Engineer: The target is a DUF2249 domain-containing protein, with this sequence: MTDIAETRPHIDVRLIPPPERHPRIFGMLHALPPGAAMLITSDHDPRPLQYHLQSNFSGLFGWEYLEQGPEVWRVAIERLNAAAAVGADTGSNCGCGCGGAH

The starting design is a 79-residue minibinder: SNLEKMIARIEAISSAVFAKVHKRFPKADGGAADEFYVKLFSILMKNGGDYEKVRPQIDEATKRFVAFLEKEKARRAAQ

Predicted structure:
């Protein structure tokens, strides 16, 4: 699953110019394989991002606050193993990804 | 994949719209900026990244964010 020896991807948005922050976050977030996580450090509560994931990607990402301010906010976002459910659960064979040398 | 390409397109459009606002308001950051970007992304995502289809919705969201930023700028100038 996630077999990196030392680092999870980490974005410290305090070090990134504001127009680049969200493209970096979403780019990394959507590149996570199932079971992997990324970390975000911020100078404010990233609640809007949490709402976004719950609204637009329901069930795909887990969210855990690691530090809750007031000066430093840190969250872990996990790409959930929704793909693990795909392989186990259809009553008939699924042609997409279920039977091949994936 | 097609999904990955669509997300990349949506991020590019959202980033360009935000960058134009940020150029006018360099202090645009924090929670309100996060909310604006997420709003742009959501509008585009619900419409497959078709910017031309949702341009009125994007323009409306941008106007609201600009109005907020103008108020913040005026308050800061008044101390």
């Amino acid at each position: 699953m996630t077999d990196i020896a030392e680092t999870r991807p980490h974005i410290d948005v305090r070090l990134i110019p504001p127009p680049e922050r969200h493209p970096r976050i979403f780019g990394m977030l959507h590149a996570l394989p199932p079971g992997a996580a990324m970390l975000i450090t911020s100078d404010h509560d990233p609640r809007p991002l949490q709402y976004h994931l719950q609204s637009n990607f329901s069930g795909l990402f887990g969210w855990e606050y690691l530090e809750q301010g007031p000066e430093v906010w840190r969250v872990a976002i996990e790409r959930l193993n929704a793909a693990a459910a795909v392989g186990a659960d259809t009553g008939s064979n699924c042609g997409c990804g279920c039977g091949g040398a994936h | 994949s097609n999904l990955e390409k669509m997300i990349a397109r949506i991020e590019a459009i959202s980033s360009a719209v935000f960058a134009k606002v940020h150029k006018r308001f360099p202090k645009a950051d924090g929670g309100a900026a996060d909310e604006f970007y997420v709003k742009l992304f959501s509008i585009l995502m619900k419409n497959g990244g078709d910017y031309e289809k949702v341009r009125p919705q994007i323009d409306e969201a941008t106007k609201r964010f600009v109005a907020f930023l103008e108020k913040e700028k005026a308050r800061r100038a008044a101390q």

How does it sit?

Analyst: Every structure and binding outcome here is a computed prediction, not a measurement. The binder uses two helices. On helix 1, F18, A19 and H22 gather around the target's P19, and E11 lies against the target's F26. On helix 2, D34 hydrogen-bonds to the target's H22 and H44, Y37 covers its H22, P23 and F26, E35 meets its P48, and V38 and F41 reach its H52.

Engineer: What does D34E do to the binder?

Analyst: It is predicted to be deleterious. The aspartate's bonds to the target's H22 and H44 give way to a complex the model cannot place reliably. Glutamate keeps the charge but reaches farther, so length probably matters beside these histidines.

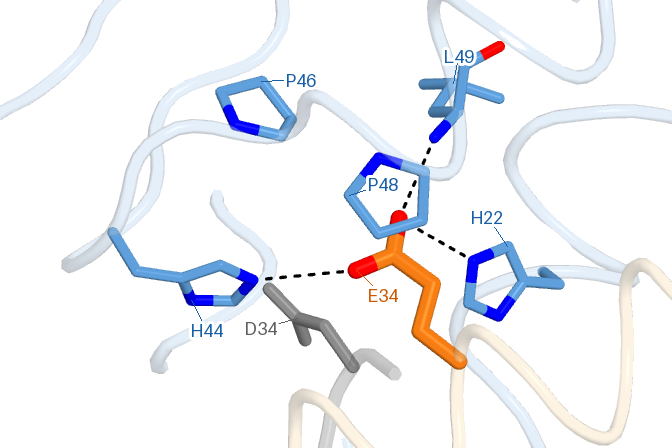
Binder substitution D34E near target H22, H44 and P48, with the old side chain gray, the new one orange and target residues blue. Dashes in these pictures mark polar contacts in a single prediction; a bond that most other predictions lack is treated as absent in the text.

Engineer: And D34R with F41Y?

Analyst: Predicted binding is weaker than for the starting design, and no dependable arrangement emerges. Arginine reverses the charge beside the target's histidines, while tyrosine adds a hydroxyl to a ring that rested on the target's H52 and F57. Either could be responsible.

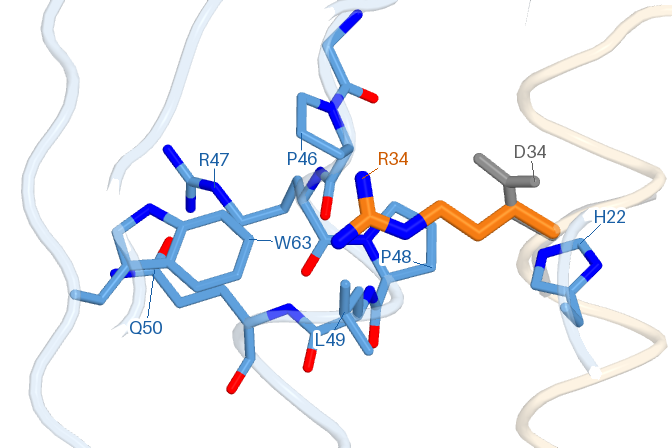
D34R overlaid on the earlier pose, near target H22, D45 and P48.

Engineer: How about E11Q with Y37K?

Analyst: That variant is far less likely to bind, by the model, and its placement is uncertain. Both original residues touched the target's F26. Trading an aromatic ring for a flexible cation may suit that patch poorly, but the loss of E11's charge cannot be judged separately.

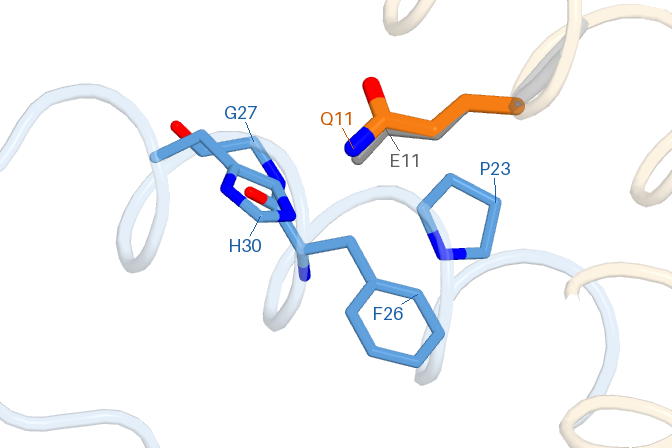
E11Q overlaid on the earlier pose, beside target P23, F26 and H30.

Engineer: What about G30H and G31Y, early in helix 2?

Analyst: Together they give a predicted gain and become the running best. The glycines only grazed the target near H44. Now the histidine brushes the target's R21 and D43, while the tyrosine finds no lasting partner. The binder resettles, bringing L3 onto the target's H30 and I7 onto its P23, and moving E11 from the target's F26 toward the like-charged E20. The new side chains' own contacts hardly explain the gain.

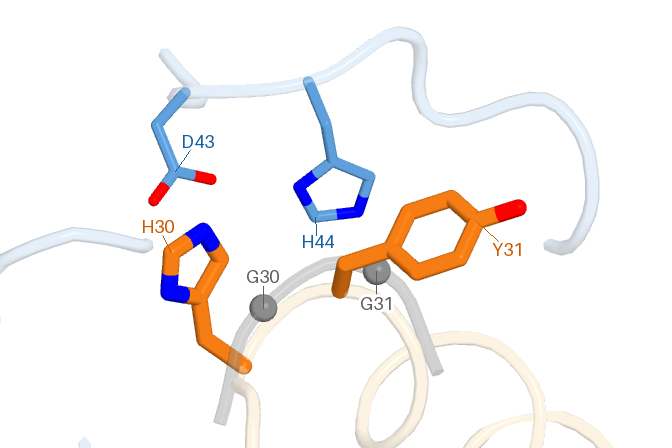
G30H and G31Y near target D43 and H44, with the old binder overlaid on the new pose.

Engineer: What happens with D29P, in the binder's loop?

Analyst: It is computed to be strongly unfavorable. D29 has no persistent target contact in the running best, yet with proline the model finds no reliable fit. Proline restricts the backbone and might distort the turn into helix 2, though the contacts give no explanation.

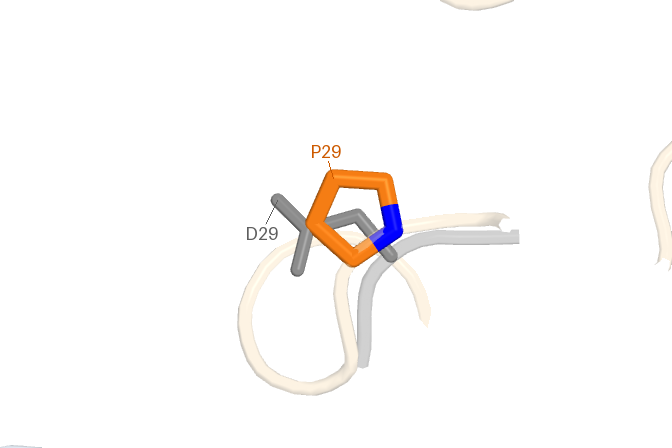
D29P overlaid on the earlier pose, with no target residue close enough to draw.

Engineer: And S15T with D34I?

Analyst: Predicted binding is much weaker, with no trustworthy docking. S15 only skimmed the target's P19 and E20, whereas D34 bonded to its H44, which isoleucine's side chain cannot do. That is a plausible cause, although threonine's branching could also disturb helix 1.

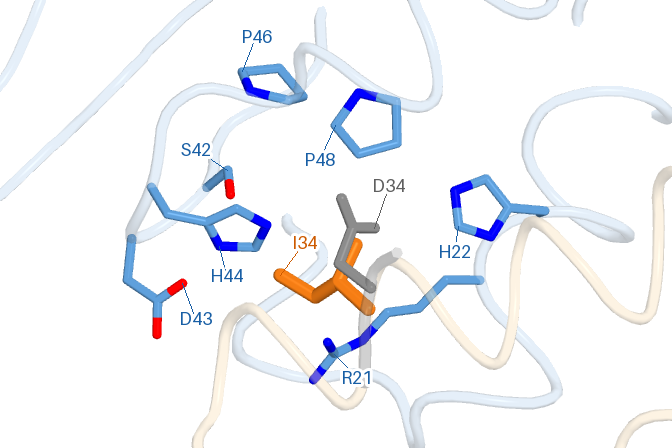
D34I overlaid on the earlier pose, among target H22, H44 and P48.

Engineer: What does E11T do?

Analyst: It is predicted to be beneficial and joins the running best. In this arrangement the glutamate sat close to the target's E20. Threonine keeps the contact with the target's P23 without that pairing of negative charges, which may be the advantage. The binder's Y31 also settles against the target's H44.

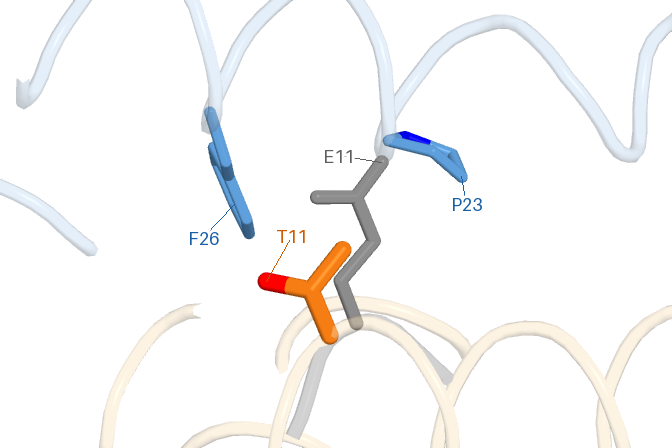
E11T near target P23 and F26, with the old binder overlaid on the new pose.

Engineer: How does H30G with F41S fare?

Analyst: The variant is more likely to bind, by the model, so both substitutions carry forward. The binder's H30 had come to bond with the target's D43 and lean on H44, and F41 lay against the target's F26 and H52. Glycine only grazes H44, and serine only grazes F26 and H52. Reduced contact doesn't explain a gain; perhaps less bulk lets the helix seat better, at one position or both.

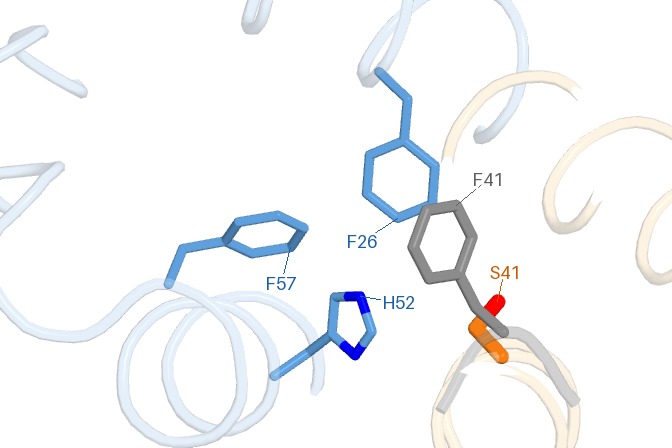
F41S beside target F26, H52 and F57.

Engineer: And T11E, which restores the glutamate?

Analyst: This is a large predicted gain, and the new running best. Threonine touched only the target's P23, while glutamate spans P23 and F26, with no close approach to E20. The binder's S15 now bonds to the backbone of target P19, and G30's backbone to target H44, although D34 and Y37 lose some packing. Glutamate's value seems to depend on its setting: its length helps when it reaches F26, and its charge may hurt beside E20.

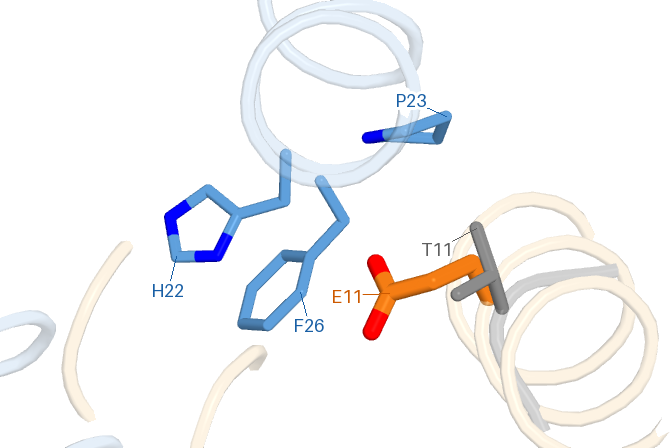
T11E near target H22, P23 and F26.

Engineer: What about S42A, on helix 2?

Analyst: It is computed to be unfavorable. Serine hydrogen-bonds to the target's N56, whereas alanine lacks the hydroxyl and merely brushes N56 and H52. The binder's G30 and Y31 also lose contacts with target H44, despite a new salt bridge from D29 to target R21. The hydroxyl probably helps hold the helix in position.

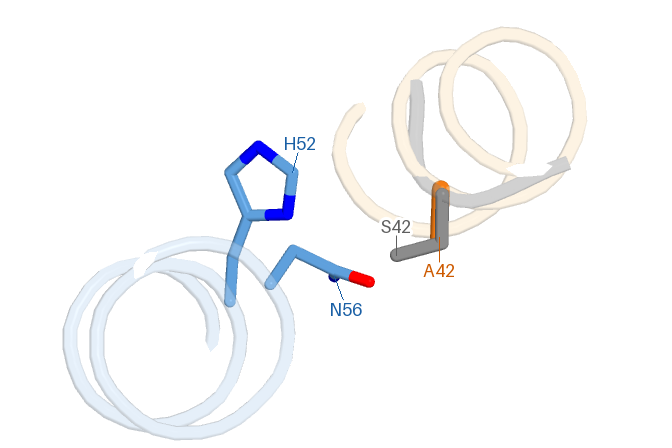
S42A beside target H52 and N56.

Engineer: And A19G, on helix 1?

Analyst: That is predicted to be neutral, so the running best stands. Removing the methyl group loosens contact with the target's P19, and G30's backbone bond is lost. New contacts may compensate, including binder E4 against target H30 and binder D29 paired with target R21.

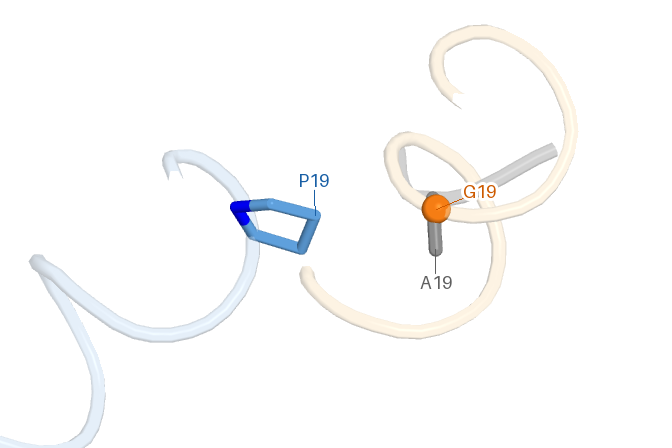
A19G beside target P19.

Engineer: What does G30A do?

Analyst: Predicted binding is essentially unchanged, and glycine stays. Alanine rests against the target's H44 in place of the backbone hydrogen bond, and the binder's Y37 regains target P23. There appears to be room for a methyl group here.

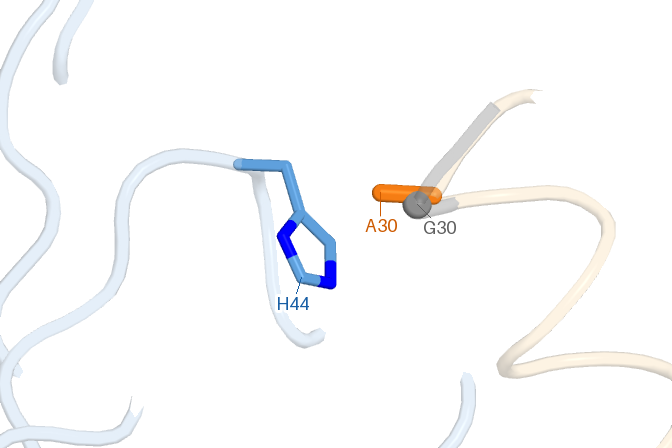
G30A beside target H44.

Engineer: How about H22L in the binder?

Analyst: It is predicted to be strongly deleterious. Leucine touches the target's P18 and P19 just as histidine did, but the binder moves: E11 leaves target P23, F18 leaves target P18, and S15 loses its backbone bond. A flat, polar ring may set the alignment against the prolines better than a branched hydrocarbon does.

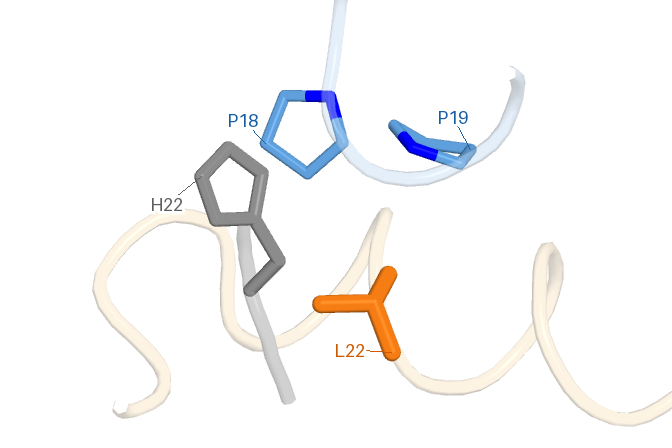
Binder H22L beside target P18 and P19.

Engineer: And F18W with S41K?

Analyst: The pair gives a predicted loss. Tryptophan keeps phenylalanine's contacts with the target's P18 and P19 and adds a bond to the P18 backbone. Lysine reaches the target's F26 and H52, where serine only skimmed H52. These added contacts don't account for the result; crowding at either site, or lysine's charge, might.

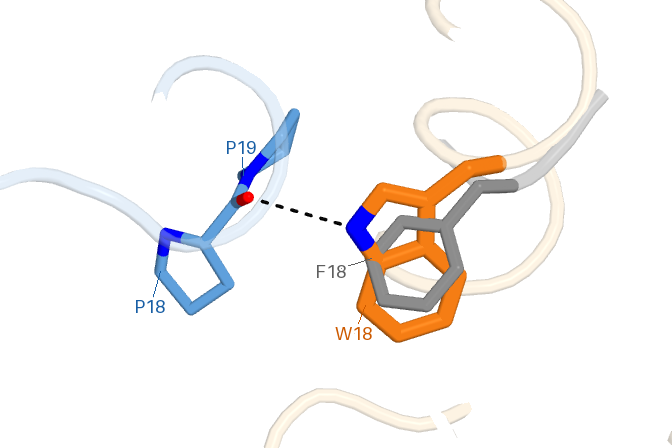
F18W beside target P18 and P19.

Engineer: What happens with Y37D?

Analyst: By the model, it is much less likely to bind. Tyrosine lay against the target's H22. Aspartate hydrogen-bonds to that residue's side chain and backbone and touches P19, but the binder slides. Its I7 leaves the target's H30 and F57, and E11 leaves F26 for the vicinity of E20. The new bonds apparently cannot replace the ring's broad surface.

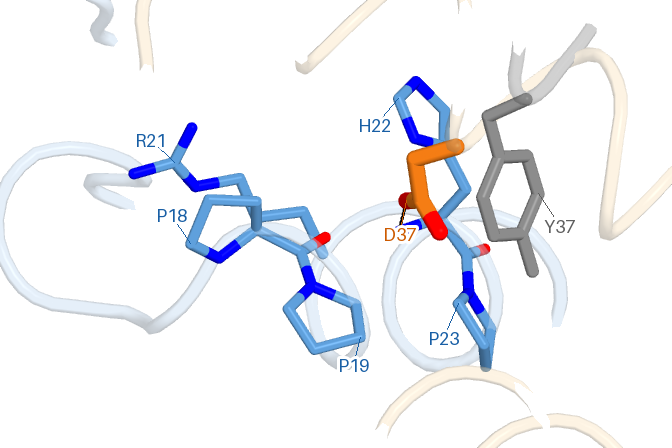
Y37D near target P19, H22 and P23.

Engineer: What about E11D with D34N?

Analyst: Predicted binding is far weaker, and the model cannot settle on a placement. Aspartate may be too short to span the target's P23 and F26 as E11 did, while asparagine removes the charge facing target H44. Both look conservative, and their effects cannot be separated.

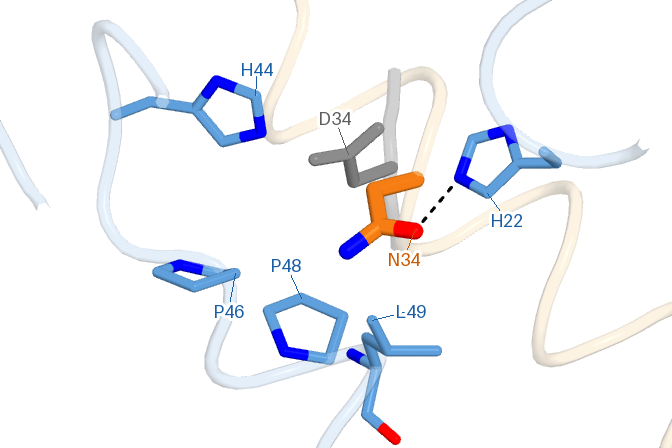
D34N near target H22, H44 and P48.

Engineer: And D34Y with E35K?

Analyst: They are computed to be highly unfavorable, again without a credible arrangement. Both acids touched the target's P48, and D34 bonded to its H44. A bulky ring and a reversed charge may each be disruptive near P48 and the positive R47.

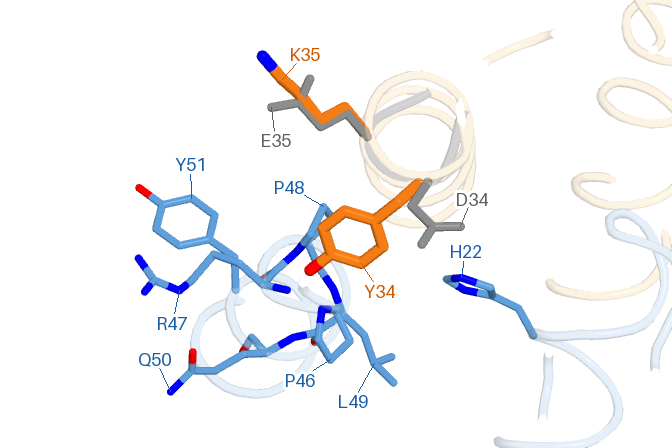
D34Y and E35K overlaid on the earlier pose, near target H22, R47 and P48.

Engineer: How does F18M with Y31R fare?

Analyst: It brings a large predicted loss. Methionine gives up the target's P18 and P19 and only brushes its H22. Tyrosine lay across the target's H44, D45, R47 and P48, but arginine keeps only P48. The binder shifts and S15's backbone bond disappears. Both rings may matter, though this variant isolates neither.

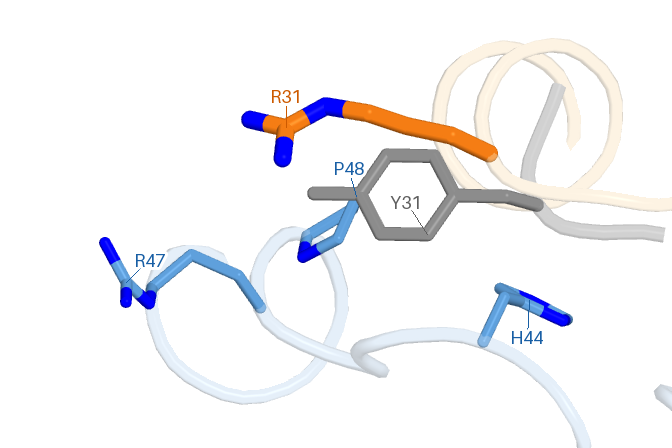
Y31R near target H44, R47 and P48, with the old binder overlaid on the new pose.

Engineer: And I7V with E11K?

Analyst: Predicted binding is much weaker. Isoleucine reached the target's H30 and F57, while the smaller valine only skims its P23 and G27. Lysine retains the target's P23 but loses F26. The binder repositions, and S15, A19 and H22 lose contacts with the target's prolines. Either substitution could have loosened helix 1.

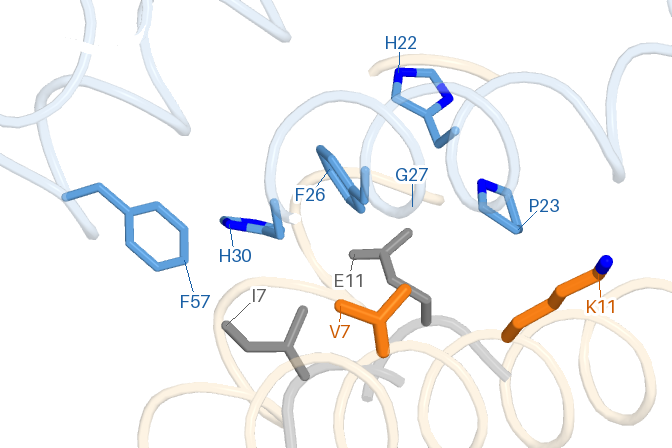
I7V and E11K near target P23, F26, H30 and F57.

Engineer: Which design comes out best overall?

Analyst: The one reached with T11E, which has a confidently modelled interface and much stronger predicted binding than the start. Positions 11 and 30 have reverted, leaving G31Y and F41S as the only differences.

Its sequence is: SNLEKMIARIEAISSAVFAKVHKRFPKADGYAADEFYVKLSSILMKNGGDYEKVRPQIDEATKRFVAFLEKEKARRAAQ

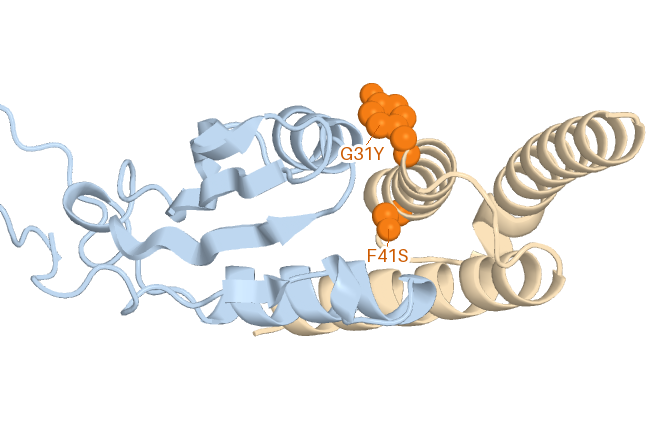
The final complex, with the target pale blue, the binder pale orange and side chains that differ from the start as orange spheres.

Engineer: What does this target want from a binder?

Analyst: The predictions favor two helices closely fitted to its prolines and aromatic rings. On helix 1, that means hydrophobic I7 against the target's H30 and F57, E11 reaching across its P23 and F26, S15's hydroxyl at the P19 backbone, and the rings of F18 and H22 on P18 and P19.

On helix 2, they favor aromatic Y31 along the target's H44 to P48 stretch, short, acidic D34 bonded to its H44, aromatic Y37 on its H22, and S42's hydroxyl at its N56. The binder's E35, V38 and M45 complete the surface. Serine accompanies the best results at binder position 41, and glycine or alanine serves at 19 and 30.

Single substitutions give the firmest evidence, and they argue against lengthening D34, putting proline at 29, leucine at 22 or aspartate at 37, and removing the hydroxyl at 42. An acid beside the target's E20 also looks best avoided. Extra contacts alone do not ensure stronger predicted binding, especially when they displace the rest of the binder.